# Side-chain variation at a nanobody–STAS/SEC14 interface

The target was a STAS/SEC14 domain-containing protein from Chloroflexota, possibly a single domain of it: MVIRPLEIQNAYATYDETTRIVHVTYRGSLDSEVSSAVYEWLNRLIEMVGAEAIFGQIWDFRNVDQFMPDNLQDARKNSRIMNLKQNTGRFPVAMIVKDYYQEEILRGPMKNVPENTRKAIVHSTKDGLAFLQRWHIDNAPESE

The starting binder was a nanobody: EVQLVESGGGLVQAGGSLRLSCVASGITLSGRPMAWYRQPPGNERDWVATILLDVTNYADSVKGRFTVSRDNAKNTLYLQMNSLEPEDTATYYCWDFMRKIWGQGTLVTVSS

In silico complex, binder last:
Amino acid sequence: MVIRPLEIQNAYATYDETTRIVHVTYRGSLDSEVSSAVYEWLNRLIEMVGAEAIFGQIWDFRNVDQFMPDNLQDARKNSRIMNLKQNTGRFPVAMIVKDYYQEEILRGPMKNVPENTRKAIVHSTKDGLAFLQRWHIDNAPESE
Amino acid sequence: EVQLVESGGGLVQAGGSLRLSCVASGITLSGRPMAWYRQPPGNERDWVATILLDVTNYADSVKGRFTVSRDNAKNTLYLQMNSLEPEDTATYYCWDFMRKIWGQGTLVTVSS
Repeated sequence: MVIRPLEIQNAYATYDETTRIVHVTYRGSLDSEVSSAVYEWLNRLIEMVGAEAIFGQIWDFRNVDQFMPDNLQDARKNSRIMNLKQNTGRFPVAMIVKDYYQEEILRGPMKNVPENTRKAIVHSTKDGLAFLQRWHIDNAPESE
Repeated sequence: EVQLVESGGGLVQAGGSLRLSCVASGITLSGRPMAWYRQPPGNERDWVATILLDVTNYADSVKGRFTVSRDNAKNTLYLQMNSLEPEDTATYYCWDFMRKIWGQGTLVTVSS
């Protein structure tokens, strides 16, 4: 009935049917093979339940020791491809980091892109959940 | 078929307290992202409070006075409203973020 969790050495991903939150946890060395496995799992989930069934995503990077250079480019590419195919702009994403080093890596170069209030970098699960709630309040559909 | 039924509204004096209930059927409330909104007479709906798992968030105008909670055994969402002011007069609605449904609303009138 529910998609099975992804369980591999350096990643765990699950979908909670009660909260409708996707939880992704990385650990150790994060390379392109690990991130590709997670995005493949996530694409299957979205195909199964639809983007509207996802309240949001929590990505936990706190136990990542090493971000491999190929991973950052591949993760951005995979996210962009998924967004084009799956209409994923309809849910928020919170990324939990442990320190400034991880924050710098995930934030990327500052640039003037279209407003991206859908994603946030936070320092705890509680702050991540609060961000998901706030996004839905700010982006609530019009009432009829 | 999912239904949300609000109750507990009524007339109350300024400074008083009231507890609203939202009984859900067709869904299980435990952990689920839910909210309270209110619609003052002649105005648009305003967000009041949210709950997701045990994480709550409140509009600035009600922070410290209102508390959202739920009773999983009764499948019921609550809004405890303390230190009520005439500006709190509104029809109060519970909202299910996942099904995007409203309840019928319950009217709260706060008199001076």

The site combined a target helix bearing L129, A130, Q133, R134, H136 and I137 with strand residues R20 and I21 and loop residues T18, T19 and F55. The nanobody's CDR2 lay along the helix, while CDR1 and CDR3 approached the loops. Numbering is sequential along each chain, not by antibody convention.

All structures, and all verdicts on binding, were computed rather than measured. Each candidate was made from, and compared with, the best design so far, called the incumbent. Swaps always refer to the nanobody.

## CDR2 and the target helix

R32->S + T50->V + I51->V scored about level with the starting design, which remained the incumbent. S32 removed a positive charge near target R20 and only grazed T18. V50 kept threonine's contact with target I137 and, though lacking a hydroxyl, hydrogen-bonded to Q133 through the backbone. Position 51 brushed Q133 as before, and binder M98 gained contact with target I54.

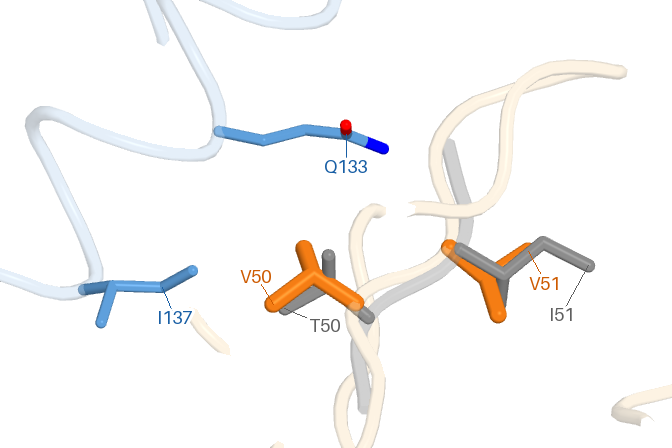
T50->V and I51->V beside target Q133 and I137, with old side chains gray, new ones orange and target residues blue. Throughout, dashed lines are the polar contacts of just the one model drawn; the discussion ignores those that don't recur across predictions.

L52->H + L53->M + F97->N was predicted to bind far worse, and no reliable complex emerged. L52 had nestled among target T19, I21, F55, L129 and Q133, while L53 had rested on T19 and F97 on F55 and H136. Polar replacements at 52 and 97 plausibly suited this largely nonpolar surface poorly.

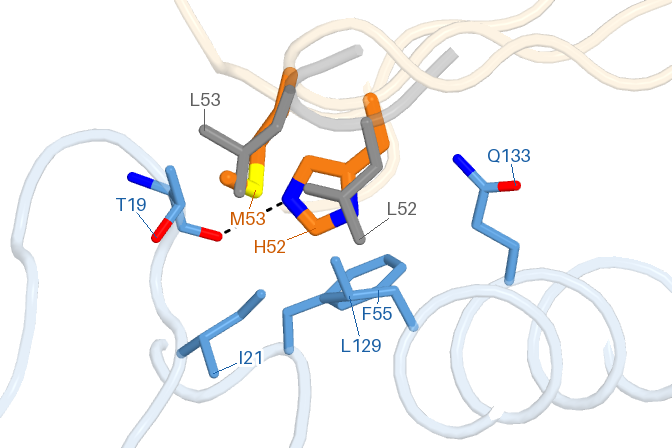
L52->H and L53->M with target T19, I21, F55, L129 and Q133.

L52->M + L53->I + N57->T also scored far below the incumbent, with its placement uncertain. N57 had only skimmed target A130. Both leucine replacements remained hydrophobic, suggesting that shape mattered around target T19 and I21, although no single swap could be blamed.

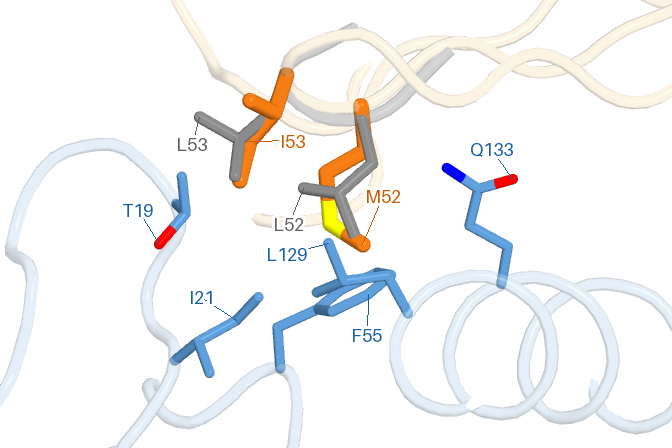
L52->M and L53->I near target T19, I21, F55, L129 and Q133.

L52->S + Y58->W + F97->L was expected to be a much weaker binder and could not be docked convincingly. Serine was probably too small to fill the space L52 had occupied, and leucine withdrew the aromatic ring from target F55 and H136. Y58 had been marginal, just reaching R134.

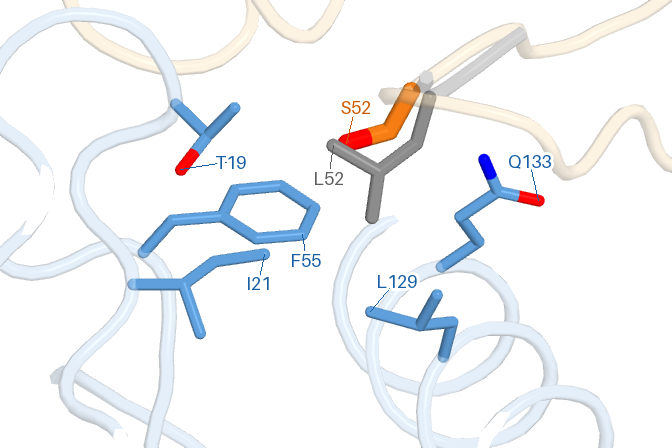
L52->S among target T19, I21, F55, L129 and Q133.

## CDR1 and the flanks of CDR2

P33->Y + I51->V was computed to be highly unfavorable, leaving no dependable binding mode. Because V51 had appeared in the neutral candidate, suspicion fell on tyrosine. The compact P33 had sat against target T19 and F55, where a large ring might not fit.

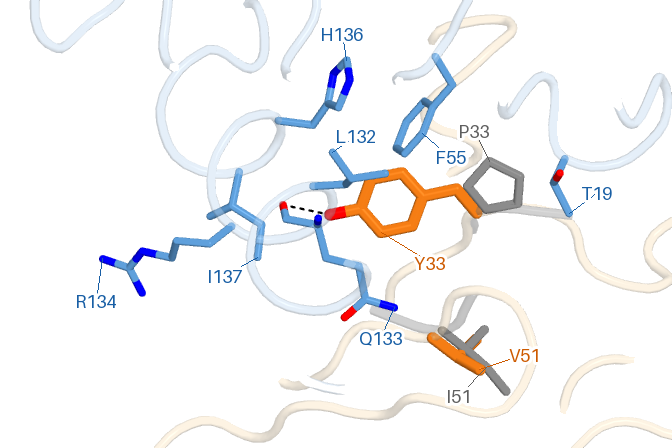
P33->Y and I51->V with target T19, F55, L132, Q133, R134, H136 and I137.

G31->D + V55->D was predicted to diminish binding sharply, and its orientation was unresolved. G31 had lightly touched target T18 and T19. Binder V55 had covered target L129 and A130, with a backbone hydrogen bond to Q133, so aspartate there probably forced a charge against nonpolar groups.

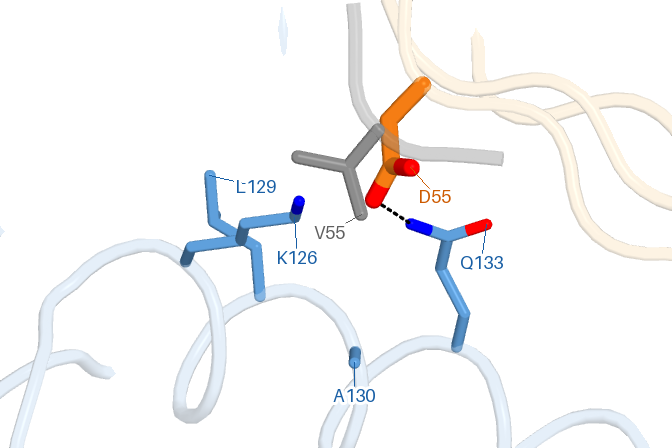
V55->D beside target K126, L129, A130 and Q133.

T50->N + L53->V + V55->I fell far below the incumbent and yielded no trustworthy complex. T50 had hydrogen-bonded to target Q133 and leaned on I137, and asparagine lacked the methyl group that threonine and valine could offer. Shortening L53 beside target T19 or enlarging V55 against L129 and A130 may also have spoiled the fit.

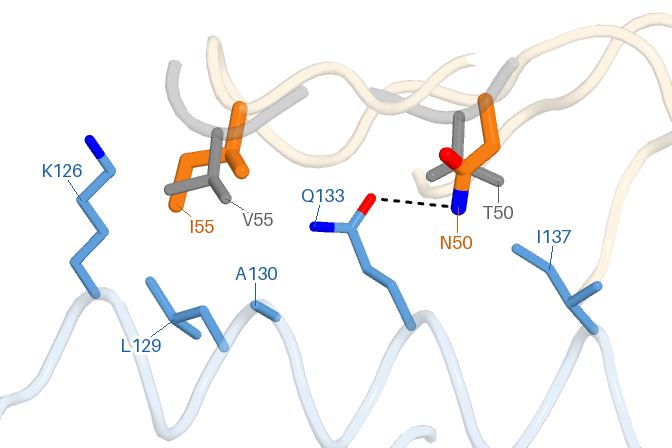
V55->I and T50->N with target K126, L129, A130, Q133 and I137.

## CDR3, the R20 strand and the adjoining helix

G31->S + M98->F + K100->G was predicted to bind better and became the incumbent. M98 had contacted target R20, A53 and F55, whereas F98 spread across T18, T19, R20 and F55. S31 remained peripheral, and G100 lost lysine's faint contact with target P141. Binder F97 additionally reached I137, and R32 no longer lay near the like-charged R20. Altered packing or reduced repulsion could have helped, but the swaps were not separated.

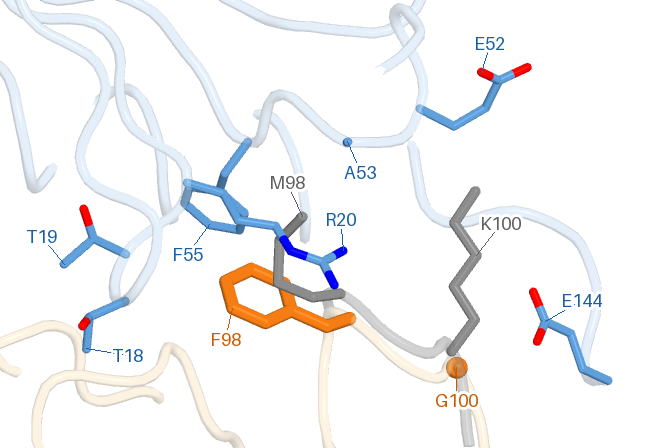
M98->F and K100->G with target T18, T19, R20, E52, A53, F55 and E144.

T50->F + F98->R was computed to be strongly unfavorable, with no credible docked structure. Arginine would have brought a positive charge to target R20 in place of a ring that also met F55. Phenylalanine may have been too bulky where T50 had abutted I137.

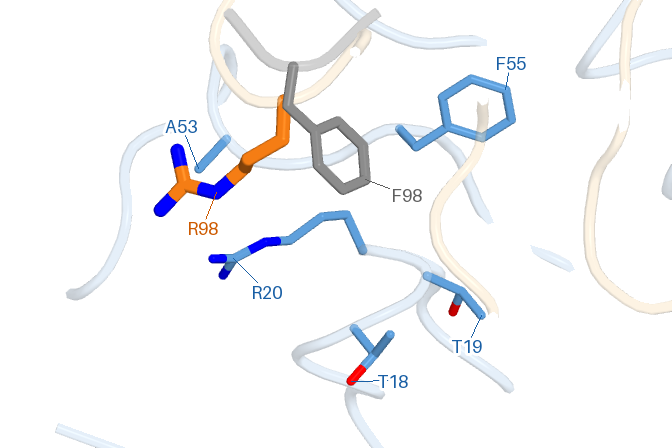
F98->R near target T18, T19, R20, A53 and F55.

F97->I + F98->T was expected to be a far weaker binder, and its position on the target was indeterminate. Both rings had touched target F55, with F97 extending to H136 and I137, and F98 to T18, T19 and R20. The shorter, beta-branched replacements presumably covered this surface poorly.

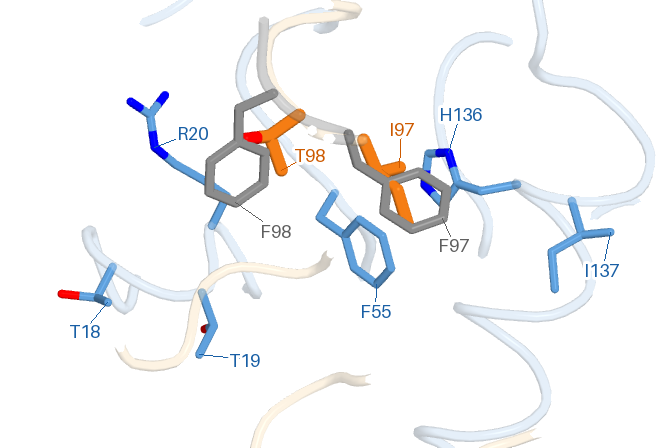
F98->T and F97->I with target T18, T19, R20, F55, H136 and I137.

N57->L + F98->L was predicted to boost binding and replaced the incumbent. N57 had by then been hydrogen-bonding to target Q133; leucine instead lay across A130, Q133 and R134, whose side-chain carbons offered nonpolar surface. L98 gave up close contact with T18 and T19, kept R20 and F55, and added a backbone hydrogen bond to R20. Binder I51 and L52 gained backbone hydrogen bonds to Q133, although F97 lost I137 and R99 came near the like-charged R20. The pair seemed to seat both loops better, with neither swap's share isolated.

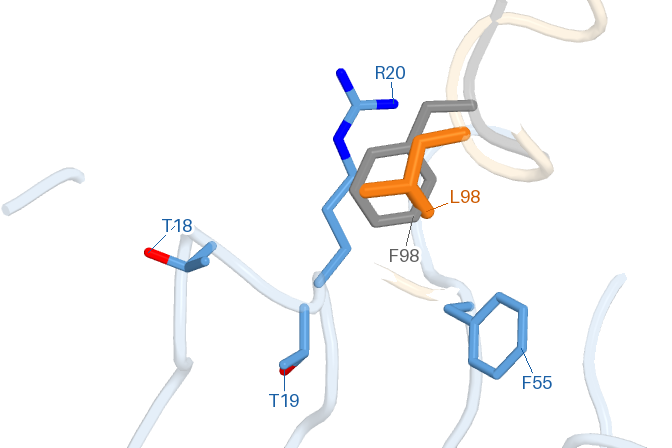
F98->L beside target T18, T19, R20 and F55.

## Between the helix and the T19 loop

L52->K alone was predicted to bind far worse, and no convincing complex formed. Leucine had contacted target T19, I21, F55, L129 and Q133, besides its backbone bond to Q133. Lysine would probably have buried a charge there. This single swap showed directly how sensitive the prediction was to position 52.

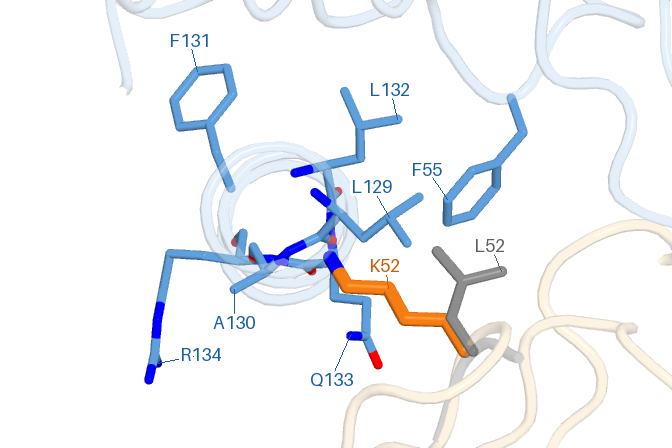
L52->K laid onto the earlier design's pose, with target F55, L129, A130, F131, L132, Q133 and R134.

R32->Y + L52->I + L98->I scored far below the incumbent and lacked a well-defined orientation. R32 had merely grazed target T18. Isoleucine preserved size and hydrophobicity but branched nearer the backbone, which may have disturbed L52's packing and bond to Q133, or L98's fit against R20 and F55. The new tyrosine could also have contributed.

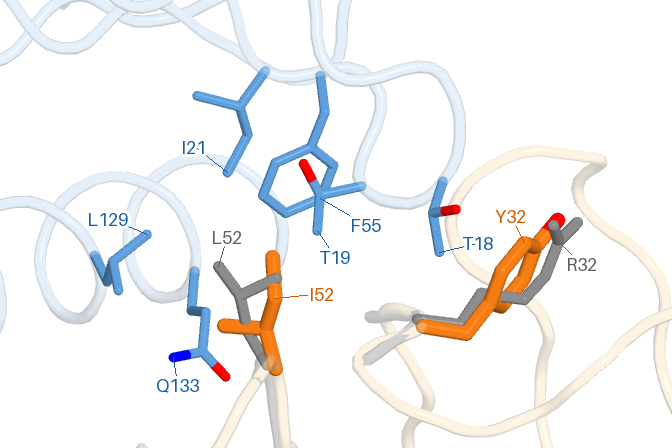
L52->I and R32->Y with target T18, T19, I21, F55, L129 and Q133.

P33->Y + L53->K + L57->D was predicted to diminish binding greatly, with no reliable placement. Tyrosine again displaced the proline beside target F55. Charges replaced L53, which had spanned target T19 and L129, and L57, which had covered A130, Q133 and R134. Any attraction between D57 and R134 was apparently insufficient.

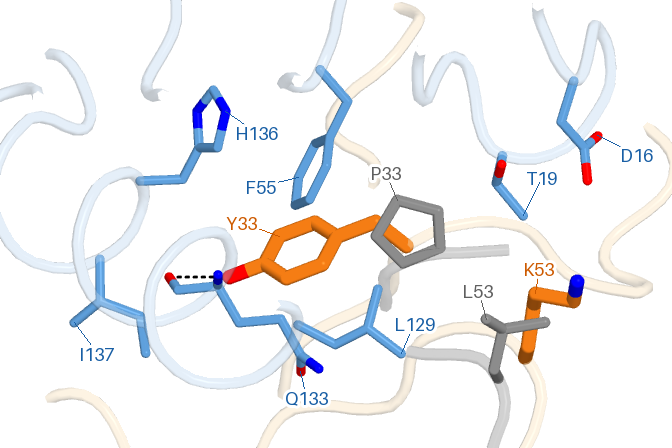
P33->Y and L53->K with target D16, T19, F55, L129, Q133, H136 and I137.

S31->G was computed to be favorable and became the incumbent. Both residues only brushed target T18 and T19, so the contacts did not explain the gain. The reversion suggested that serine had been a passenger in the earlier successful triple swap.

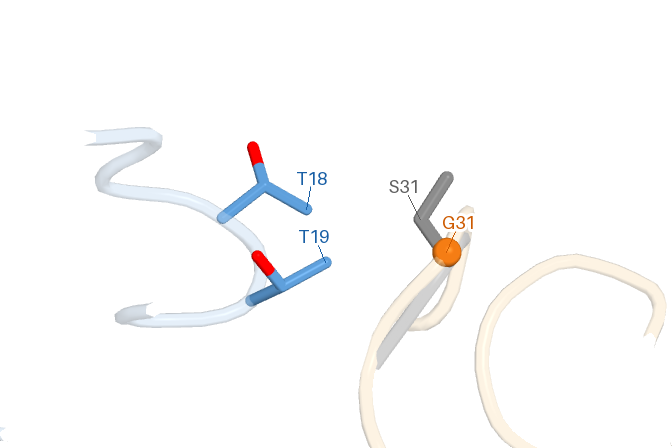
S31->G beside target T18 and T19.

## The resulting interface

That candidate was the best overall, carrying N57->L + M98->L + K100->G relative to the start: EVQLVESGGGLVQAGGSLRLSCVASGITLSGRPMAWYRQPPGNERDWVATILLDVTLYADSVKGRFTVSRDNAKNTLYLQMNSLEPEDTATYYCWDFLRGIWGQGTLVTVSS

It was predicted to bind far better than the starting nanobody, with a confidently modelled interface.

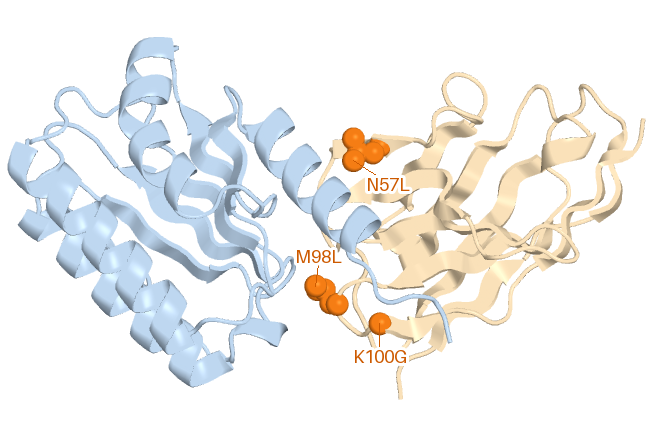
The whole final complex, with the target pale blue, the binder pale orange and side chains that differ from the start as orange spheres.

The predictions favored a closely fitted hydrophobic surface, anchored by hydrogen bonds to target Q133 and R20. In CDR2, they favored leucine at 52 among target T19, I21, L129 and Q133, leucine at 53 across T19 and L129, valine at 55 against K126, L129 and A130, and leucine at 57 over A130, Q133 and R134. A small threonine or valine suited position 50, which shared target I137 with framework W47. Around target F55, the favored binder residues were a compact proline at 33, phenylalanine at 97 and leucine at 98, while glycine was preferred to serine at 31.

The clearest thing to avoid was lysine at 52. Evidence from combined swaps also argued against other replacements of L52, charges at 53, 55, 57 or 98, large rings at 33 or 50, and loss of the ring at 97. Even conservative hydrophobic exchanges appeared in candidates with large predicted losses, so side-chain shape seemed to matter as much as polarity.